Substitutions in a minibinder against a DUF5659 domain protein

The starting design was a 71-residue minibinder modelled against a DUF5659 domain-containing protein from Planctomycetaceae.

Target sequence, possibly a single domain of the protein: MSRSVNVVAMVKDGERFVFLFDAESAPQLLQTFGHYAADPELNFTWYDAAVLSQRVRQLQAEAKETTTKFRRSA

Starting binder: SRLRNGFRLQKIVYDDELETTRLYLRDPNGNLWIVVITGLKLSVDEIMRIFDSVVKQVEELEEEEEEEEEQ

Folding the sequences together gives this model.
Amino acid sequence: MSRSVNVVAMVKDGERFVFLFDAESAPQLLQTFGHYAADPELNFTWYDAAVLSQRVRQLQAEAKETTTKFRRSA
Amino acid sequence: SRLRNGFRLQKIVYDDELETTRLYLRDPNGNLWIVVITGLKLSVDEIMRIFDSVVKQVEELEEEEEEEEEQ
Repeated sequence: MSRSVNVVAMVKDGERFVFLFDAESAPQLLQTFGHYAADPELNFTWYDAAVLSQRVRQLQAEAKETTTKFRRSA
Repeated sequence: SRLRNGFRLQKIVYDDELETTRLYLRDPNGNLWIVVITGLKLSVDEIMRIFDSVVKQVEELEEEEEEEEEQ
């Protein structure tokens, strides 16, 4: 089974958040962002969750498009 | 205890509901790194190898973001 590891990262207030995931775990990572935004012990906001979620969704969409077909319109 | 590149592992938090492993690391400058692994079965050695590349990319992003904040 091929290992394809994706990374999204954020630097905030001297802290580094690094998220490692694969395509199958991406939906679970999106849940994790929301869970972390609700955690008062983490310096992680709903804005951070939204930004990181968008990056994950973009990575997933690009991977699927590359694997399936070439698309040149929009 | 001691990891590659001068990083130190402070603790590991497992979350079975989210199926994540969360590592708290300190870099040589004392900065906190929170590394979250979702759905992957990686050894500590494998994580640290990937992390070397990630650290380099994150440091480059920090330099770019600091310049933009002056604007």

All structures and binding effects described here were inferred by computation, and none was measured.

The binder's fourth strand lay along a target strand, with binder Leu32, Ile34, Val36 and Thr38 making backbone hydrogen bonds to target Arg16, Val18 and Leu20. Binder Leu18 and Arg22 rested on a target helix, while binder Ile50 and Val54 covered target Val5, Val7 and Val18. Binder Glu62 formed a salt bridge with target Arg16.

Every substitution below was in the binder, and each mutant was built from and compared with the working design, meaning the best one so far.

1. Glu46→Asn was expected to leave affinity for the target intact. This position in the binder's first helix had no stable target contact with either side chain. Binder Arg22 gained a hydrogen bond to target Tyr36 and binder Gln57 reached target Val7, but the substitution was not kept.

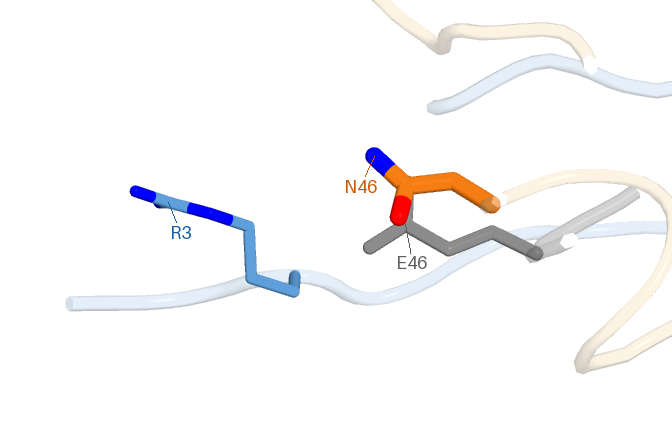
Glu46→Asn near target Arg3, with the old side chain in gray, the new one in orange and the target in blue. In every panel, a dashed line is a polar contact in that particular model; the text counts only contacts that most of the models share.

2. With Thr38→Ile present, the binder's predicted hold on the target stayed the same. Isoleucine preserved the backbone hydrogen bonds to target Leu20 and Ser25, still lay against Gln28 and Leu29, and added contact with target Phe19. The threonine hydroxyl therefore seemed dispensable, though the larger nonpolar group brought no clear benefit. Threonine stayed.

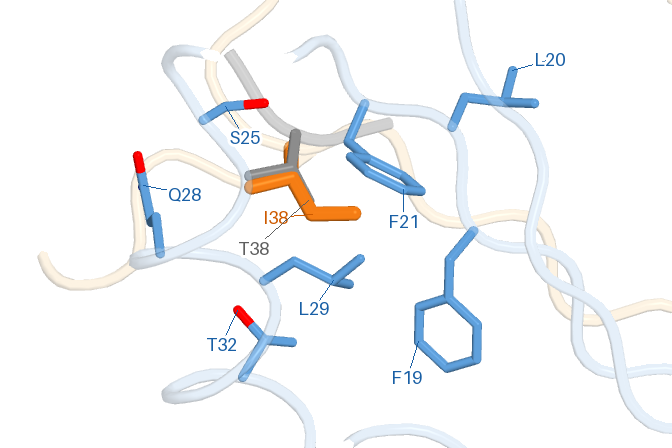
Thr38→Ile among target Phe19, Leu20, Ser25, Gln28 and Leu29.

3. The binder bearing Val36→Ile/Thr38→Asn/Leu40→Asp was predicted to engage the target as tightly as the working design did. Ile36 kept valine's contacts, and Asn38 retained the strand pairing while adding hydrogen bonds to target Thr32 and the Ser25 backbone. In the following loop, Asp40 gave up leucine's packing against target Leu20, Phe21 and Asp22, while binder Lys41 gained a salt bridge to target Glu24. Gains and losses may have cancelled, and the mutant was set aside.

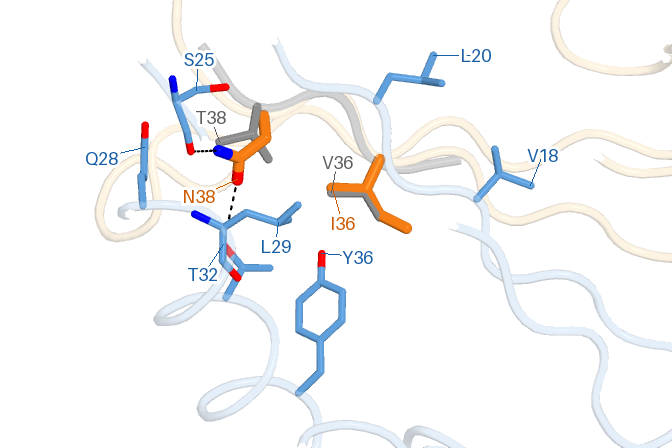
Thr38→Asn and Val36→Ile with target Leu20, Ser25, Thr32 and Tyr36.

4. The Glu19→Arg mutant's computed grip was no tighter or looser than before. Both side chains, on the binder's third strand, only grazed target Gln28, which probably explains why reversing the charge mattered so little. Glutamate remained.

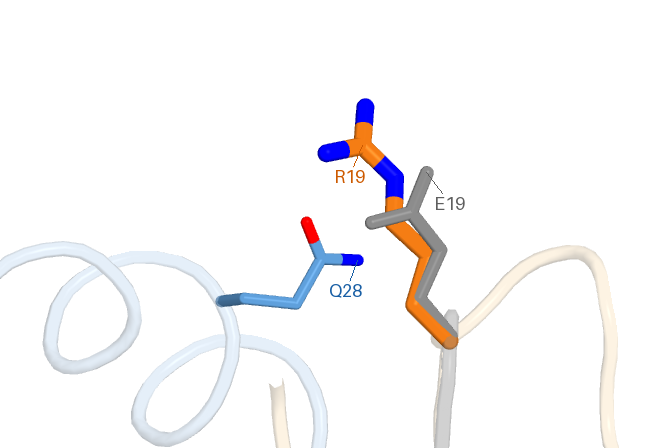
Glu19→Arg beside target Gln28.

5. Introducing Glu46→Gln gave no shift in predicted binding. Like glutamate and asparagine, glutamine found no lasting partner on the target from this helix position. Binder Thr20 picked up contact with target Thr32, but the working design stood.

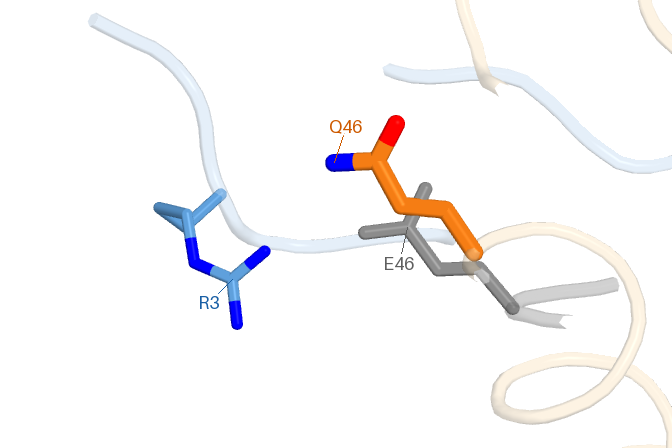
Glu46→Gln shown with target Arg3.

6. Glu17→Phe/Gly39→Ala/Glu62→Asp, all in loops, was expected to leave affinity unchanged. Phe17 settled against target His35, where glutamate had made no regular contact, and Ala39 skimmed target Ser25 much as glycine had. Asp62 maintained the salt bridge to target Arg16, so the shorter acid could still reach. None of these was carried forward.

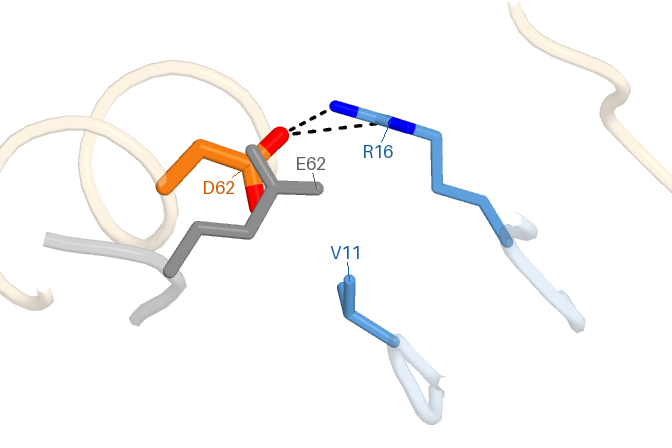
Glu62→Asp with target Val11 and Arg16.

7. With Leu18→Met in place, the modelled hold neither tightened nor loosened. From its loop, leucine had touched Gln31, Thr32 and His35 on the target helix. Methionine kept only the His35 packing and the backbone hydrogen bond to target Gln28, suggesting that the exact fit here was not critical. Leucine was retained.

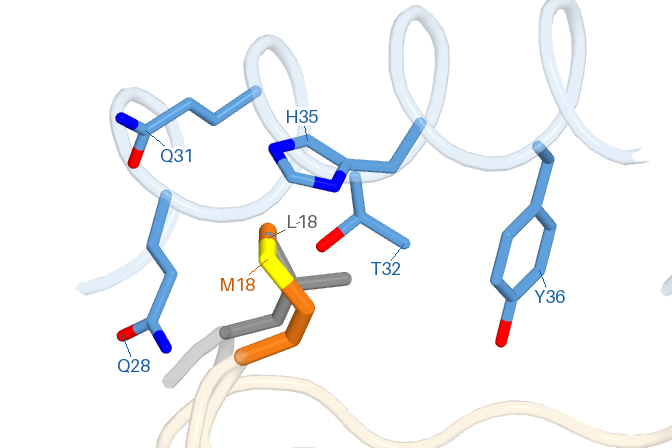
Leu18→Met alongside target Gln28, Gln31, Thr32 and His35.

8. The binder bearing Trp33→His/Ile37→Leu/Thr38→Arg was predicted to engage the target less tightly than the working design did. All three sat on the pairing strand. The smaller His33 kept contact with target Arg16 but lost Val18, and Leu37 only brushed target Leu20, which isoleucine had leaned on. Arg38 lost the backbone hydrogen bonds to target Leu20 and Ser25, along with the packing against Leu29. A long, charged side chain may have pried up this end of the strand, since isoleucine and asparagine had preserved those bonds, but the other substitutions could share the blame. The mutant was dropped.

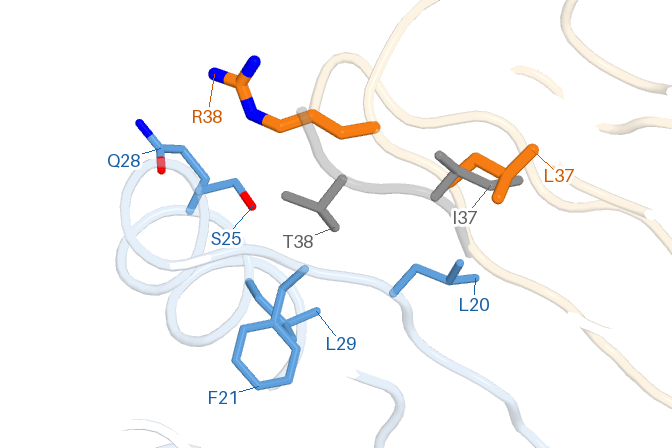
Thr38→Arg and Ile37→Leu with target Leu20, Ser25, Gln28 and Leu29.

9. The Glu17→Asp/Leu40→Met/Leu42→Ile mutant's predicted grip was about what it had been. These conservative loop changes left Asp17 without a stable partner, Met40 covering target Leu20, Phe21 and Asp22 as leucine had, and Ile42 still at the fringe of target Arg3. Binder Leu18 lost its backbone hydrogen bond to target Gln28 at no evident cost. Nothing was adopted.

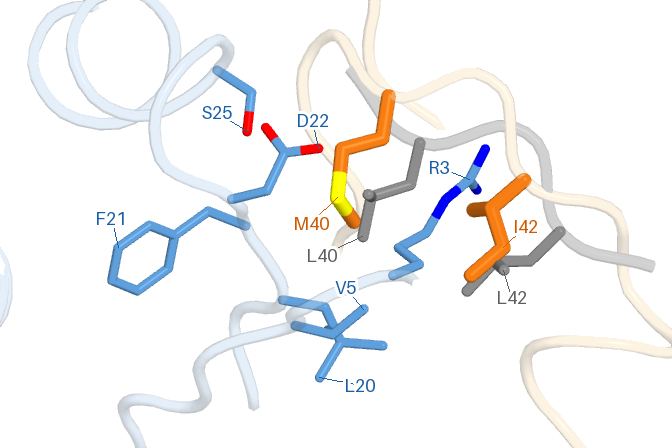
Leu40→Met and Leu42→Ile with target Arg3, Leu20, Phe21 and Asp22.

10. Introducing Glu19→Leu/Asn31→Ala/Val36→Ile produced no real change in computed binding. Leu19 made fuller contact with target Gln28, whereas the short Ala31, on the fourth strand, largely let go of target Arg16. Ile36 kept its backbone pairing and its contact with target Phe19, though both it and binder Arg22 stopped packing against target Tyr36. The preserved strand pairing may have made these changes tolerable. The working design stayed as it was.

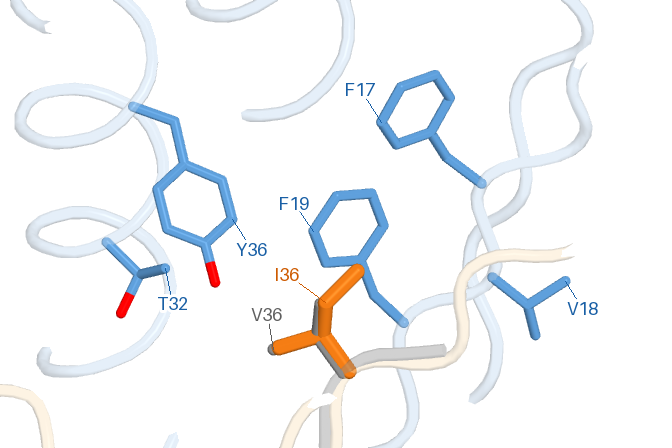
Val36→Ile among target Phe17, Val18, Phe19 and Tyr36.

11. Thr38→Val/Leu61→Met/Glu68→Val was expected to raise affinity for the target. Valine has nearly threonine's shape, with a methyl replacing the hydroxyl, and it kept the same backbone bonds and packing against target Gln28 and Leu29. Binder positions 61, in a loop, and 68, in the fifth strand, had no persistent target contact before or after. Elsewhere, binder Arg22 gained a hydrogen bond to target Tyr36, binder Lys41 a backbone hydrogen bond to target Arg3, and binder Ile50 contact with target Leu20. A compact nonpolar group may suit the spot beside target Leu29, but isoleucine there had been neutral, and no single substitution could be credited. This mutant became the working design.

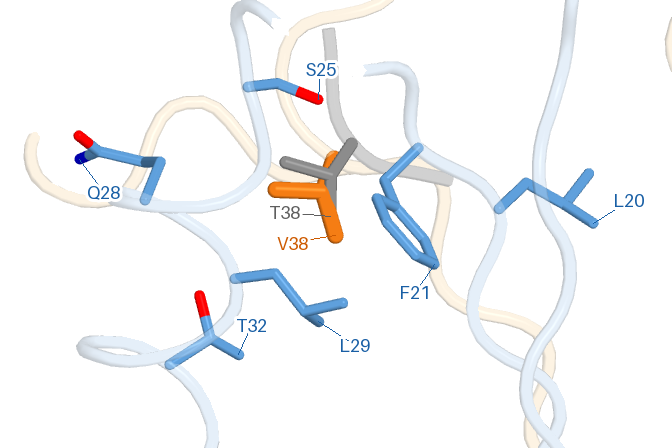
Thr38→Val with target Leu20, Ser25, Gln28 and Leu29.

12. With Leu18→Thr/Arg22→Trp/Leu32→Thr present, the binder's predicted hold loosened. Thr18 lost target Gln31 but made a backbone hydrogen bond to Gln28. Binder Thr32 stayed paired with target Arg16 while losing leucine's contact with target Glu15. On the third strand, Trp22 reproduced arginine's hydrogen bond and packing with target Tyr36. The reduced nonpolar surface of the threonines or the loss of arginine's charge might have been responsible, but the contacts did not settle it. The mutant was discarded.

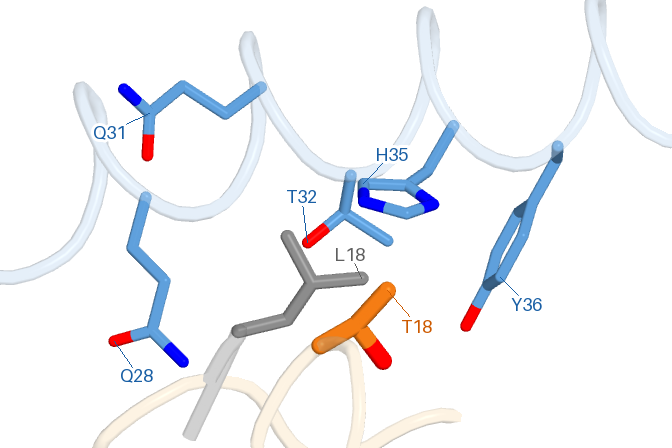
Leu18→Thr beside target Gln28, Gln31, Thr32 and His35.

13. The binder bearing Tyr24→His/Lys41→Gly/Ile50→Tyr was modelled as engaging the target as tightly as the working design did. His24, like tyrosine, scarcely reached target Leu42 from the third strand, and Gly41 lost the backbone bond to target Arg3. In the helix, Tyr50 gave up isoleucine's contacts with target Val5 and Leu20, and binder Val54 came away from target Val7. Why these losses cost so little was unclear. The substitutions were not kept.

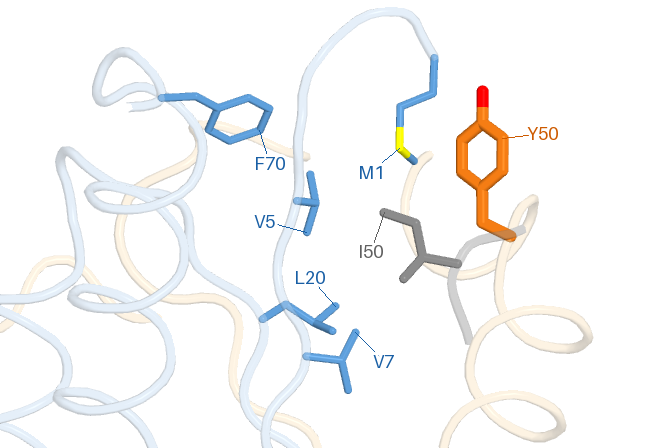
Ile50→Tyr with target Val5, Val7 and Leu20.

14. The Glu66→Ile mutant's predicted grip was tighter than before. Neither residue at this fifth-strand position made a consistent target contact, so the contacts offered no explanation, although the gain belonged to this substitution alone. Isoleucine favors extended backbone, and it may have steadied a stretch crowded with mutually repelling glutamates. Ile66 joined the working design.

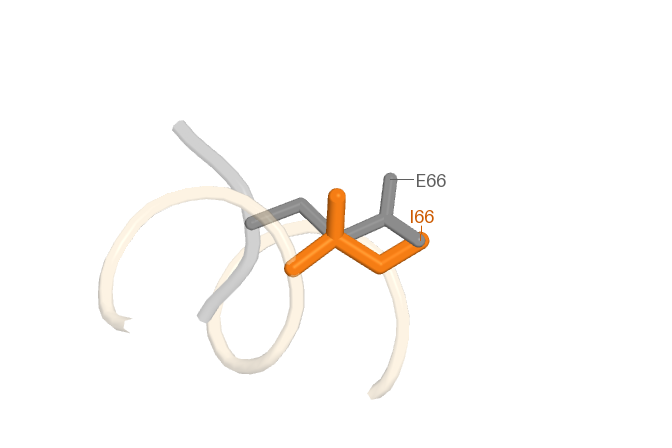
Glu66→Ile, with the old binder laid onto the new pose and no target residue near enough to draw.

15. Introducing Arg22→Leu/Tyr24→Met/Ile50→Phe brought a decline in predicted binding. Leu22, whose side chain cannot donate a hydrogen bond, lost arginine's bond to target Tyr36, most of its packing there, and its contact with target Leu42. Met24 lost tyrosine's faint contact with that same leucine. Phe50 kept target Val5 but not Leu20, and new contacts from binder Met61 and Glu62 to target Ala9 and Val11 did not make up the difference. Since positions 24 and 50 had tolerated other changes, losing Arg22 was a plausible, though unproven, cause. The mutant was rejected.

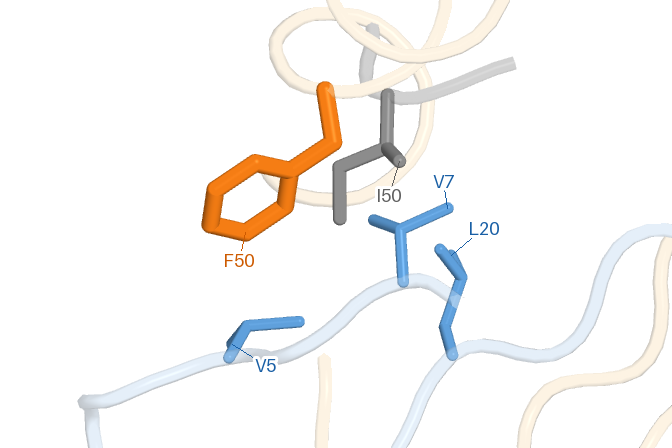
Ile50→Phe near target Val5, Val7 and Leu20.

16. Asn31→His/Lys56→Pro/Glu63→Asp was expected to raise affinity. His31 lay against target Arg16 as asparagine had and added a hydrogen bond to it. Loop residue Asp63, unlike the unengaged glutamate, hydrogen-bonded to the backbone of target Asp13 and Gly14, despite the nearby negative charge of Asp13. Position 56 made no stable target contact either way, but proline tends to bend or end a helix and may have redirected the chain. The pose shifted, bringing binder Val58 onto target Arg16 and binder Met61 onto target Ala9 and Met10, while binder Val54 left target Val18. The contributions could not be separated, and all three substitutions were kept.

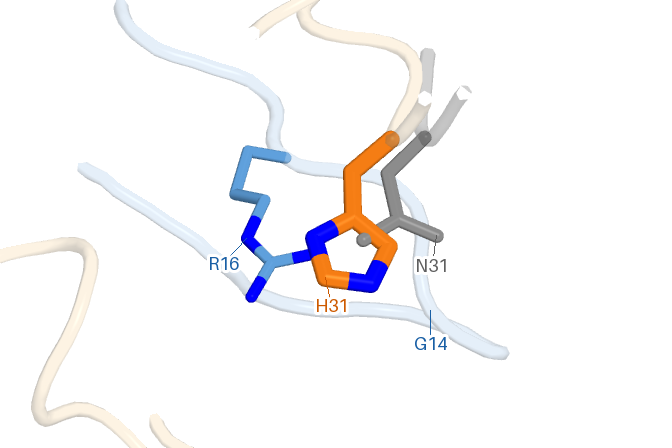
Asn31→His with target Gly14 and Arg16.

That last mutant was the best design overall: SRLRNGFRLQKIVYDDELETTRLYLRDPNGHLWIVVIVGLKLSVDEIMRIFDSVVPQVEEMEDEEIEVEEQ

It carried Asn31→His/Thr38→Val/Lys56→Pro/Leu61→Met/Glu63→Asp/Glu66→Ile/Glu68→Val and was predicted to bind far better than the starting design, with a confidently modelled interface. The original strand pairing remained, and the binder's tail formed a second one, with Glu64, Glu65, Glu67, Glu69 and Gln71 bonding through their backbones to target Val11, Ala9, Val7 and Val5. Binder Ile66 now sat against target Met10, Val51 and Leu52, and binder Val68 against target Val8, Arg55 and Leu59. Like Met61, neither had made a stable contact when first introduced.

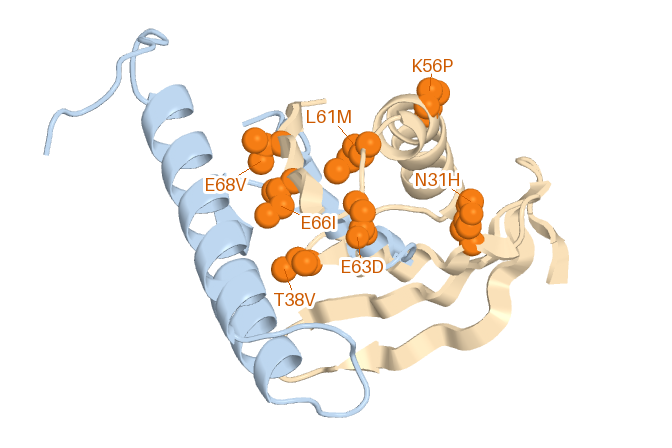
The final complex, with the target in pale blue, the binder in pale orange and the side chains that differ from the start as orange spheres.

Taken together, the predictions favored a binder that paired with two target strands, Arg16 to Leu20 and Val5 to Val11. Along the first, binder Leu32, Trp33, Ile34, Val36 and Val38 supplied nonpolar packing, and position 38 also accepted threonine, isoleucine or asparagine. Along the second, the favored designs had methionine at binder position 61 and branched nonpolar residues in place of glutamate at 66 and 68, although only Ile66 was tested alone. Around these strands, the best design used binder Arg22 to hydrogen-bond to target Tyr36, His31 to target Arg16, and Asp63 to the target's Asp13 and Gly14 backbone.

The changes to avoid, each seen only in combination, were a long, charged residue at binder position 38, smaller polar residues at 18, 32 or 33, and replacement of Arg22. Substitutions at binder positions 17, 19 and 46 brought no predicted benefit.